Designing an antibody Fv against a Mor transcription activator domain

The target is a Mor transcription activator domain-containing protein from Eubacteriales, and the sequence used here may be one domain of it. The site is a mostly helical surface where acidic and basic side chains lie among aliphatic and aromatic ones.

Target sequence: MGYIRAEEILPAEVIELIQNYVDGTNIYIPRKQENRQEWGAKTLYRREIQSRNQLIYRDYLSGRRIKELADAYFLSEKSIQRIIRTEKMSNVGCH

Starting antibody Fv: VH: QITLKESGPTLVKPTQTLTLTCTFSGFSLTYLGIRISWIRQPPGKALEWLALINHADRKKNNPSLKSRLTVTKDTSKNQVVLTMTNMDPVDTATYYCARSSLPFEFAYWGQGTLVTVSS VL: DIQMTQSPSSLSTSVGDRVTITCRASQGIINRLAWYQQKPGKAPKLLIYEATNLQSGVASRFSGSGSGTDFTFTISSLQPEDVATYFCQQYHVYPLTFGQGTKLEIK

All structures and binding changes here are computed from predicted interfaces, and none is measured. Binder residues carry H: for the heavy chain or L: for the light chain, while target residues have no prefix. Numbering runs sequentially along each chain.

At the start, CDR-H1 reaches E48, I49, R52, A72 and F74, CDR-H2 meets D71 and F74, and CDR-H3 lies against R52, L55 and Y73. The light chain faces R58, D59 and R64. Each candidate is made from the best design so far, called the parent sequence, and compared with it.

The first candidate assessed is H:Y31S + H:R58Q, and its predicted binding is stronger than that of the parent sequence. H:Y31 rests against E48, whereas the small serine hydrogen-bonds to it, a natural pairing of hydroxyl and carboxylate. H:Q58 keeps the arginine's packing and hydrogen bond to the F74 backbone without the positive charge, and H:K60 engages D71 more closely. Either swap could supply the gain, and both are carried forward.

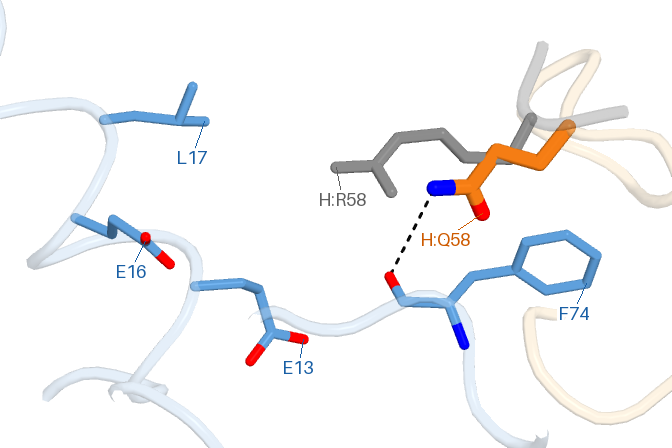
H:R58Q near E13, E16, L17 and F74, with the old side chain in gray, the new one in orange and target residues in blue. The close-ups each come from a single predicted structure, whose polar contacts are dashed; a bond that most other predictions lack is treated as absent in the text.

Applied to this binder, H:R35V + H:K60Y + L:H92Y is predicted to be very detrimental to binding. In the parent sequence, H:R35 hydrogen-bonds to the A72 backbone, H:K60 forms a salt bridge with D71, and L:H92 hydrogen-bonds to R64. Valine cannot make the arginine's bond, nor tyrosine the salt bridge, which may explain the loss. The candidate cannot be placed reliably on the target, so its contacts are unknown.

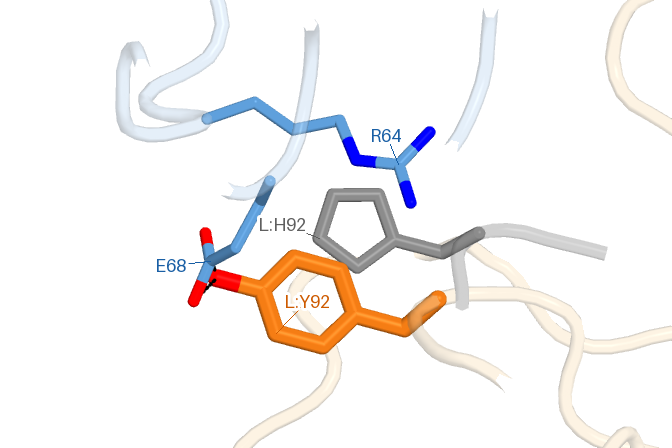
L:H92Y beside target residues R64 and E68.

Relative to the parent sequence, L:R32K + L:Y94F makes the modelled interaction stronger. The lysine keeps the salt bridge to D59 and now lies against R64, despite the positive charges of R58 and R64 nearby. L:Y94 only grazes D71 and A72, but without the hydroxyl its ring settles against D71 and F74. L:H92 also gains a hydrogen bond to E68. A closer light-chain fit is a plausible cause, and both swaps are kept.

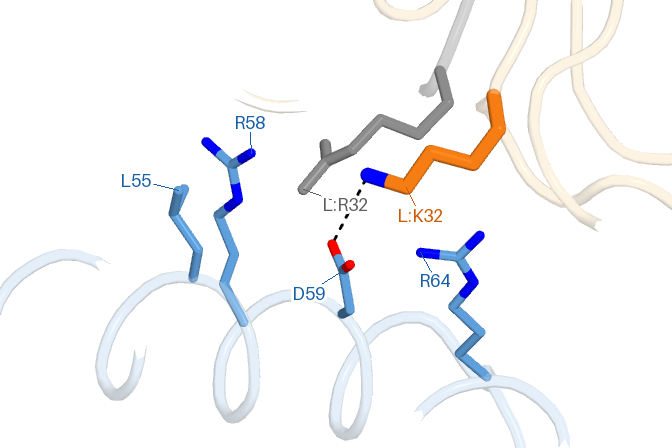
L:R32K among L55, R58, D59 and R64 of the target.

H:S31T + L:H92Y + L:F94Y: no real change in predicted binding. Threonine touches E48 without the serine's hydrogen bond. L:Y92 loses the side-chain bond to R64 but still bonds to it through the backbone, as well as to E68, while L:Y94 loses the contact with F74. New CDR-H3 packing against R52 and Y73 may offset these losses. The parent sequence stays.

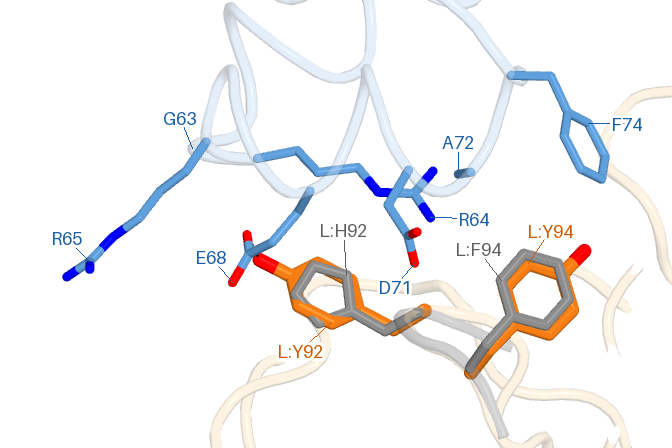
L:H92Y + L:F94Y with R64, E68, D71, A72 and F74.

Next assessed is H:L32D + H:Q58Y, whose computed binding is far weaker than that of the parent sequence. H:L32 nestles among Y45, E48, I49 and R52, with its backbone bonded to E48. Aspartate trades all of this for a salt bridge to R52, probably a poor exchange in a partly nonpolar patch next to an acid. H:Y58 still touches F74 but no longer bonds to its backbone, so it may share the blame.

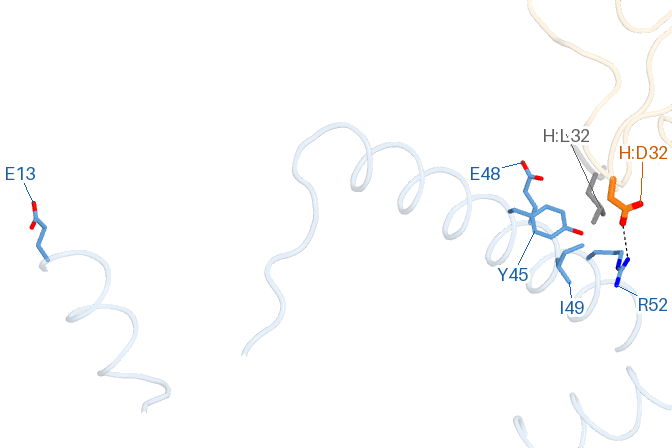
H:L32D with Y45, E48, I49 and R52.

H:H55L + L:I30Q + L:F94H, applied to this binder, is predicted to be neutral. Neither residue at H:55 makes a lasting contact. L:Q30 gives up the isoleucine's contact with S62 but bonds to the G63 backbone, and L:H94 keeps the ring packing while adding hydrogen bonds to D71. Meanwhile H:L32 loses its hold on E48 and I49, which may cancel the polar gains. The swaps are not kept.

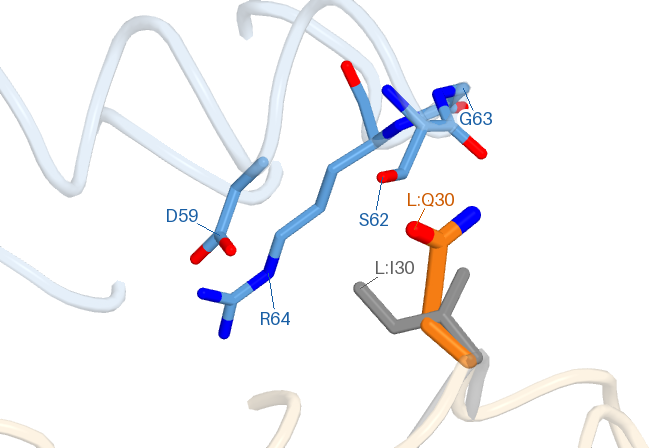
L:I30Q near D59, S62, G63 and R64, with the old binder laid onto the new pose.

Compared with the parent sequence, H:F104L + L:H92I weakens the predicted interaction. Isoleucine preserves the backbone bond to R64 and the packing against R64 and E68, but its hydrocarbon side chain cannot hydrogen-bond to these charged residues as histidine does. H:104 has no stable target contact before or after, though an indirect effect on CDR-H3 is possible. H:R35 also slips off F74.

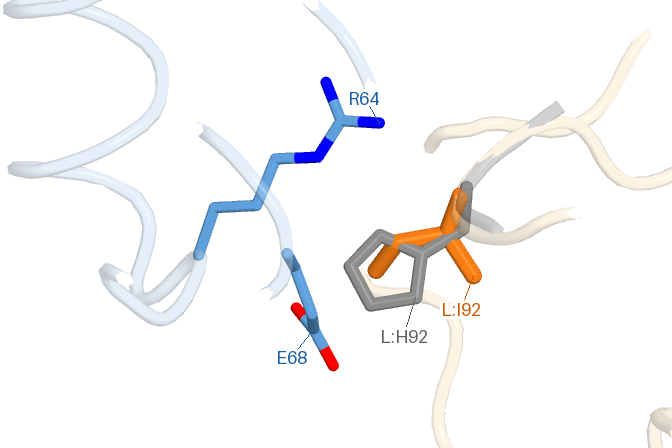
L:H92I next to R64 and E68.

H:L52F + H:L102D: a much worse binder in the prediction. Phenylalanine at H:52 meets F74 just as leucine does. H:L102 only brushes L55 in the parent sequence, and the aspartate lies against Y73 with no salt bridge to compensate its charge. H:R35 loses contact with F74, and L:K32 its packing against R64. The cost may come from stripping water from the carboxylate, from crowding around F74, or both.

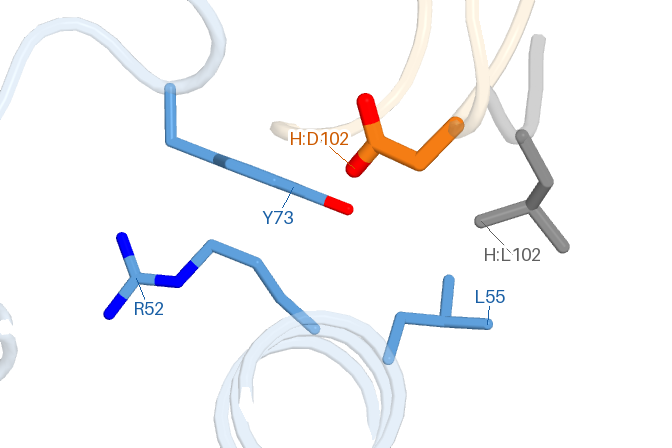
H:L102D with R52, L55 and Y73.

The candidate assessed here is H:L102Y + L:H92R, and its modelled binding is weaker than that of the parent sequence. Tyrosine extends the leucine's light touch into packing against R52, L55 and Y73. L:R92 forms a salt bridge with E68, but replaces the histidine's side-chain bond to R64 with a neighbouring positive charge, and L:K32 loses contact with R64. Disruption around R64 may outweigh the added contacts.

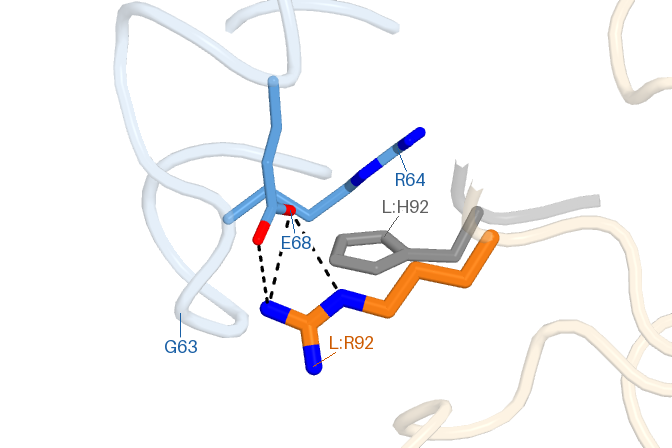
L:H92R beside G63, R64 and E68.

In this binder, H:N54F + L:H92Q is expected to be strongly detrimental to binding. Phenylalanine at H:54 presses against F74, which the asparagine hardly reaches. Glutamine retains the histidine's hydrogen bonds to R64 and E68 but not its packing against E68, and H:L32 loses contact with R52. These modest changes do not explain so large a drop.

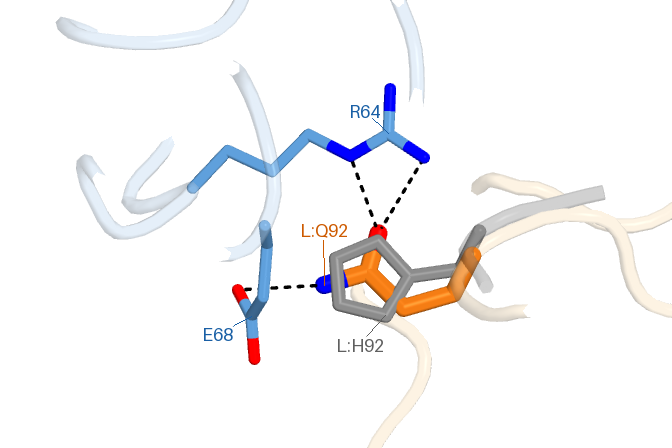
L:H92Q with R64 and E68.

Relative to the parent sequence, H:S31E + H:Q58Y + L:E50Q makes the computed interaction far weaker. No dependable bound structure emerges, so only the old contacts offer clues. Glutamate at H:31 would put an acid beside E48, where serine makes a hydrogen bond. Glutamine at L:50 cannot keep the salt bridge to R58, and H:Q58 no longer supplies its bond to the F74 backbone.

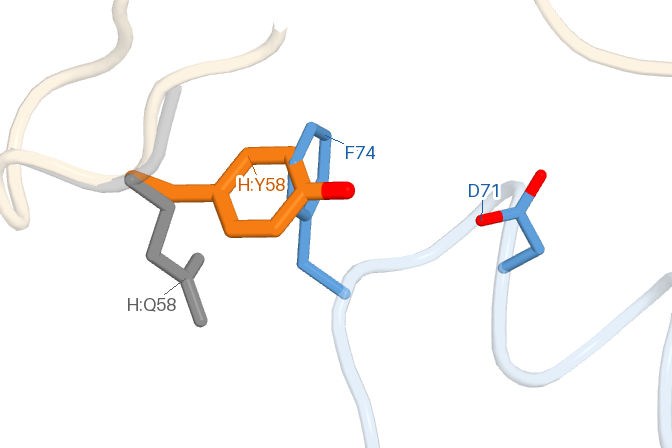
H:Q58Y near D71 and F74, with the variant laid onto the earlier design's pose.

H:L52N + H:K60R + L:E50R: a far worse predicted binder. Its position on the target is again uncertain. Reversing the charge at L:50 would turn attraction to R58 into repulsion, and asparagine at H:52 removes a nonpolar partner of F74. Arginine at H:60 keeps the charge that pairs with D71, but its separate effect is unknown.

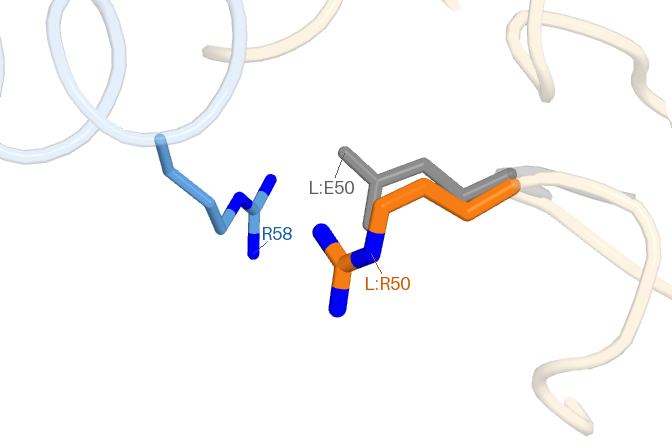
L:E50R near target R58, with the variant laid onto the earlier design's pose.

For the L:I30E + L:H92Q + L:F94Y candidate, predicted binding is weaker than that of the parent sequence. L:E30 exchanges contact with S62 for G63 and bonds to the R64 backbone. L:Q92 keeps its hydrogen bonds but loses packing against E68, L:Y94 loses its close fit to D71 and F74, and L:K32 stops resting on R64. Looser packing may be responsible, although tyrosine at L:94 is tolerated in an earlier combination.

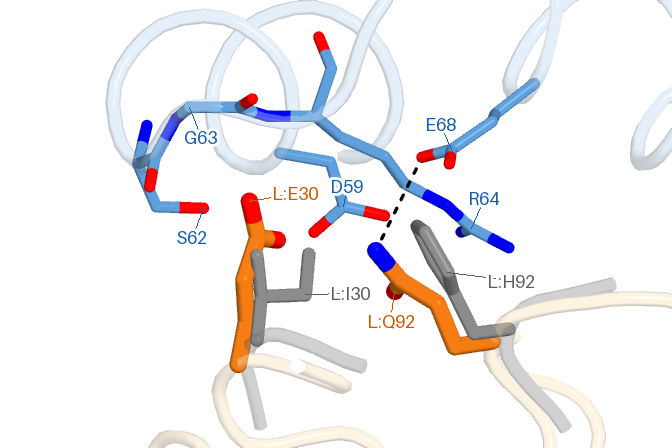
L:H92Q + L:I30E with D59, S62, G63, R64 and E68.

Applied to this binder, H:I34V + H:Q58N + L:L96Y is predicted to be beneficial for binding. The shorter asparagine stays against F74 but gives up the bond to its backbone. Neither H:34 nor L:96 makes a persistent target contact before or after, yet H:L102 gains packing against R52 and H:F104 against Y73. This suggests an indirect adjustment of CDR-H3, which cannot be assigned to any one swap. All three enter the parent sequence.

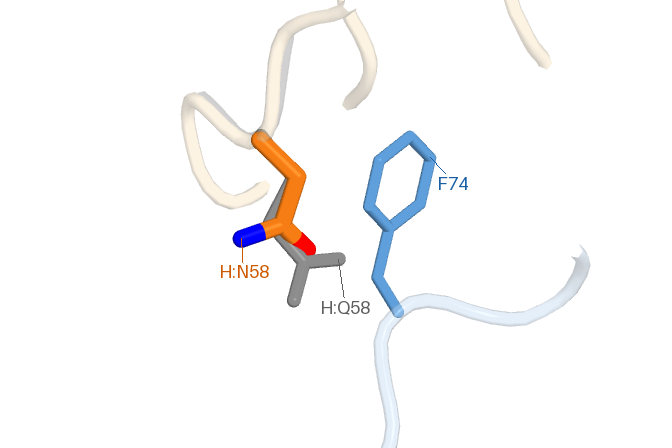
H:Q58N beside F74.

Against this new parent sequence, H:N58Q + L:H92N makes the modelled interaction neither stronger nor weaker. Glutamine restores the bond to the F74 backbone. L:N92 keeps the hydrogen bonds to R64 but loses the histidine's packing and its bond to E68, and L:F94 leaves F74. The effects may balance or may each be small, and the swaps are set aside.

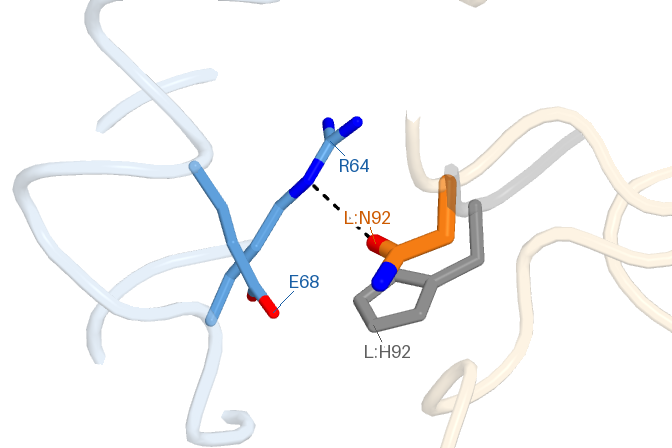
L:H92N near R64 and E68.

H:H55Y + L:N53S: essentially no change in computed binding. Tyrosine at H:55 skims Y45 just as histidine does, and neither residue at L:53 holds a target contact. Both positions appear peripheral, and the parent sequence is retained.

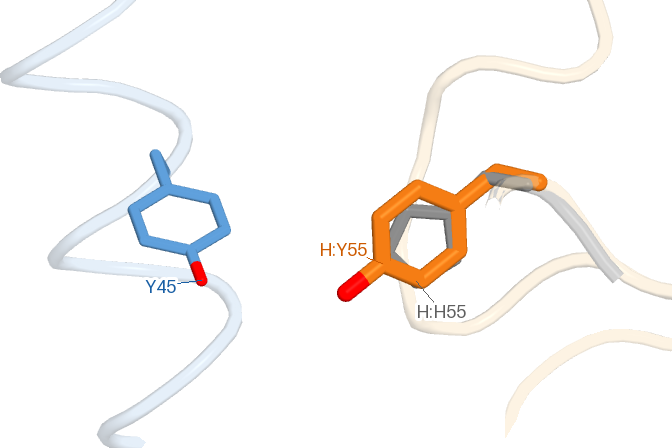
H:H55Y next to Y45.

With H:N58Q + H:K59A as the candidate, predicted binding is on par with that of the parent sequence. Glutamine lies against F74 as asparagine does, this time without a hydrogen bond. H:59 scarcely reaches F74 as either lysine or alanine, and L:F94 loses its contact with that ring. Either amide seems acceptable at H:58, and neither swap is adopted.

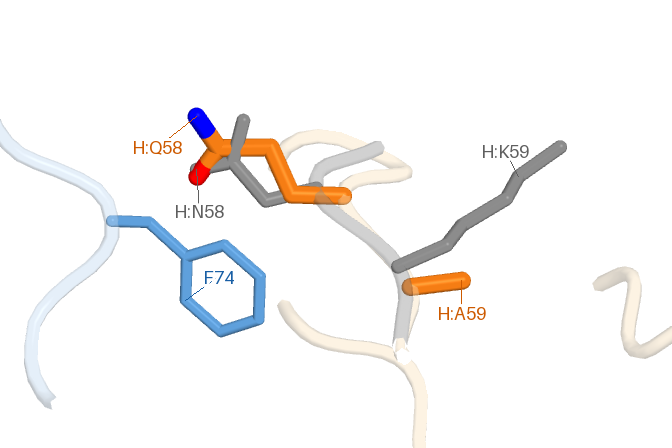
H:N58Q + H:K59A with F74.

Applied to the parent sequence, H:R35S + H:F104Y is predicted to be detrimental to binding. H:R35 bonds to the A72 backbone and lies against F74, whereas the short serine does neither. Tyrosine at H:104 preserves the contact with Y73, while H:S31 loses its bond to E48. The missing arginine is the likelier cause, though the swaps are not tested apart.

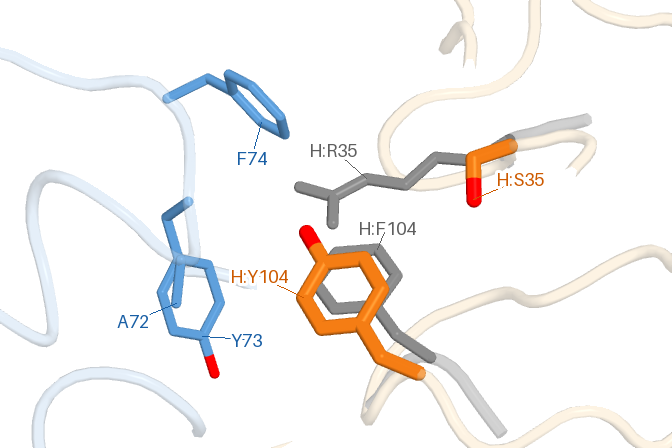
H:F104Y + H:R35S with A72, Y73 and F74.

The best design overall is the candidate produced by H:I34V + H:Q58N + L:L96Y. It differs from the start by H:Y31S + H:I34V + H:R58N + L:R32K + L:Y94F + L:L96Y. Its predicted binding is far better than that of the start, and its interface is modelled with confidence.

Final sequence: VH: QITLKESGPTLVKPTQTLTLTCTFSGFSLTSLGVRISWIRQPPGKALEWLALINHADNKKNNPSLKSRLTVTKDTSKNQVVLTMTNMDPVDTATYYCARSSLPFEFAYWGQGTLVTVSS VL: DIQMTQSPSSLSTSVGDRVTITCRASQGIINKLAWYQQKPGKAPKLLIYEATNLQSGVASRFSGSGSGTDFTFTISSLQPEDVATYFCQQYHVFPYTFGQGTKLEIK

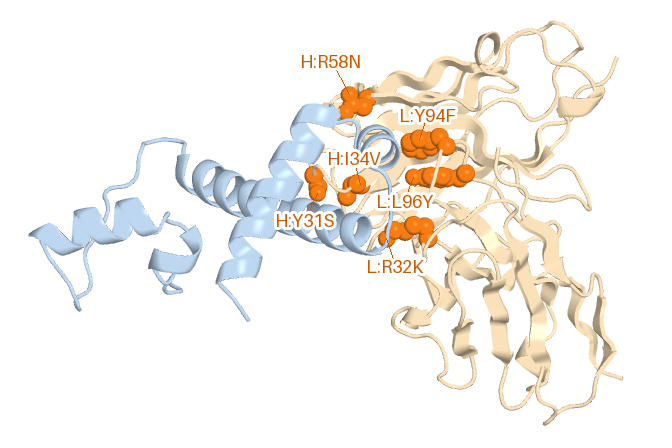
The whole final complex, with the target in pale blue, the binder in pale orange and side chains that differ from the start as orange spheres.

Because every candidate combines swaps, the preferences at single positions are inferences. On the helix spanning Y45 to L55, the predictions favor leucines at H:32 and H:102, with a small hydroxyl side chain at H:31 facing E48. Around Y73 and F74 they favor nonpolar packing from H:F104, H:L52 and L:F94, an amide at H:58, and long basic side chains at H:35 and H:60 to reach the A72 backbone and D71. On the charged patch they favor lysine at L:32 for D59 and histidine at L:92 between R64 and E68, with tyrosine or asparagine tolerated at the latter in some combinations.

The predictions argue against acids at H:31, H:32 or H:102, a short side chain at H:35, and aromatic rings at H:52, H:54 or H:58. Isoleucine, arginine and glutamine at L:92 appear only in candidates with weaker predicted binding, as do replacements of L:E50, even though its salt bridge to R58 is absent from the final model. Across the site, they favor preserving close packing over adding a salt bridge at its expense.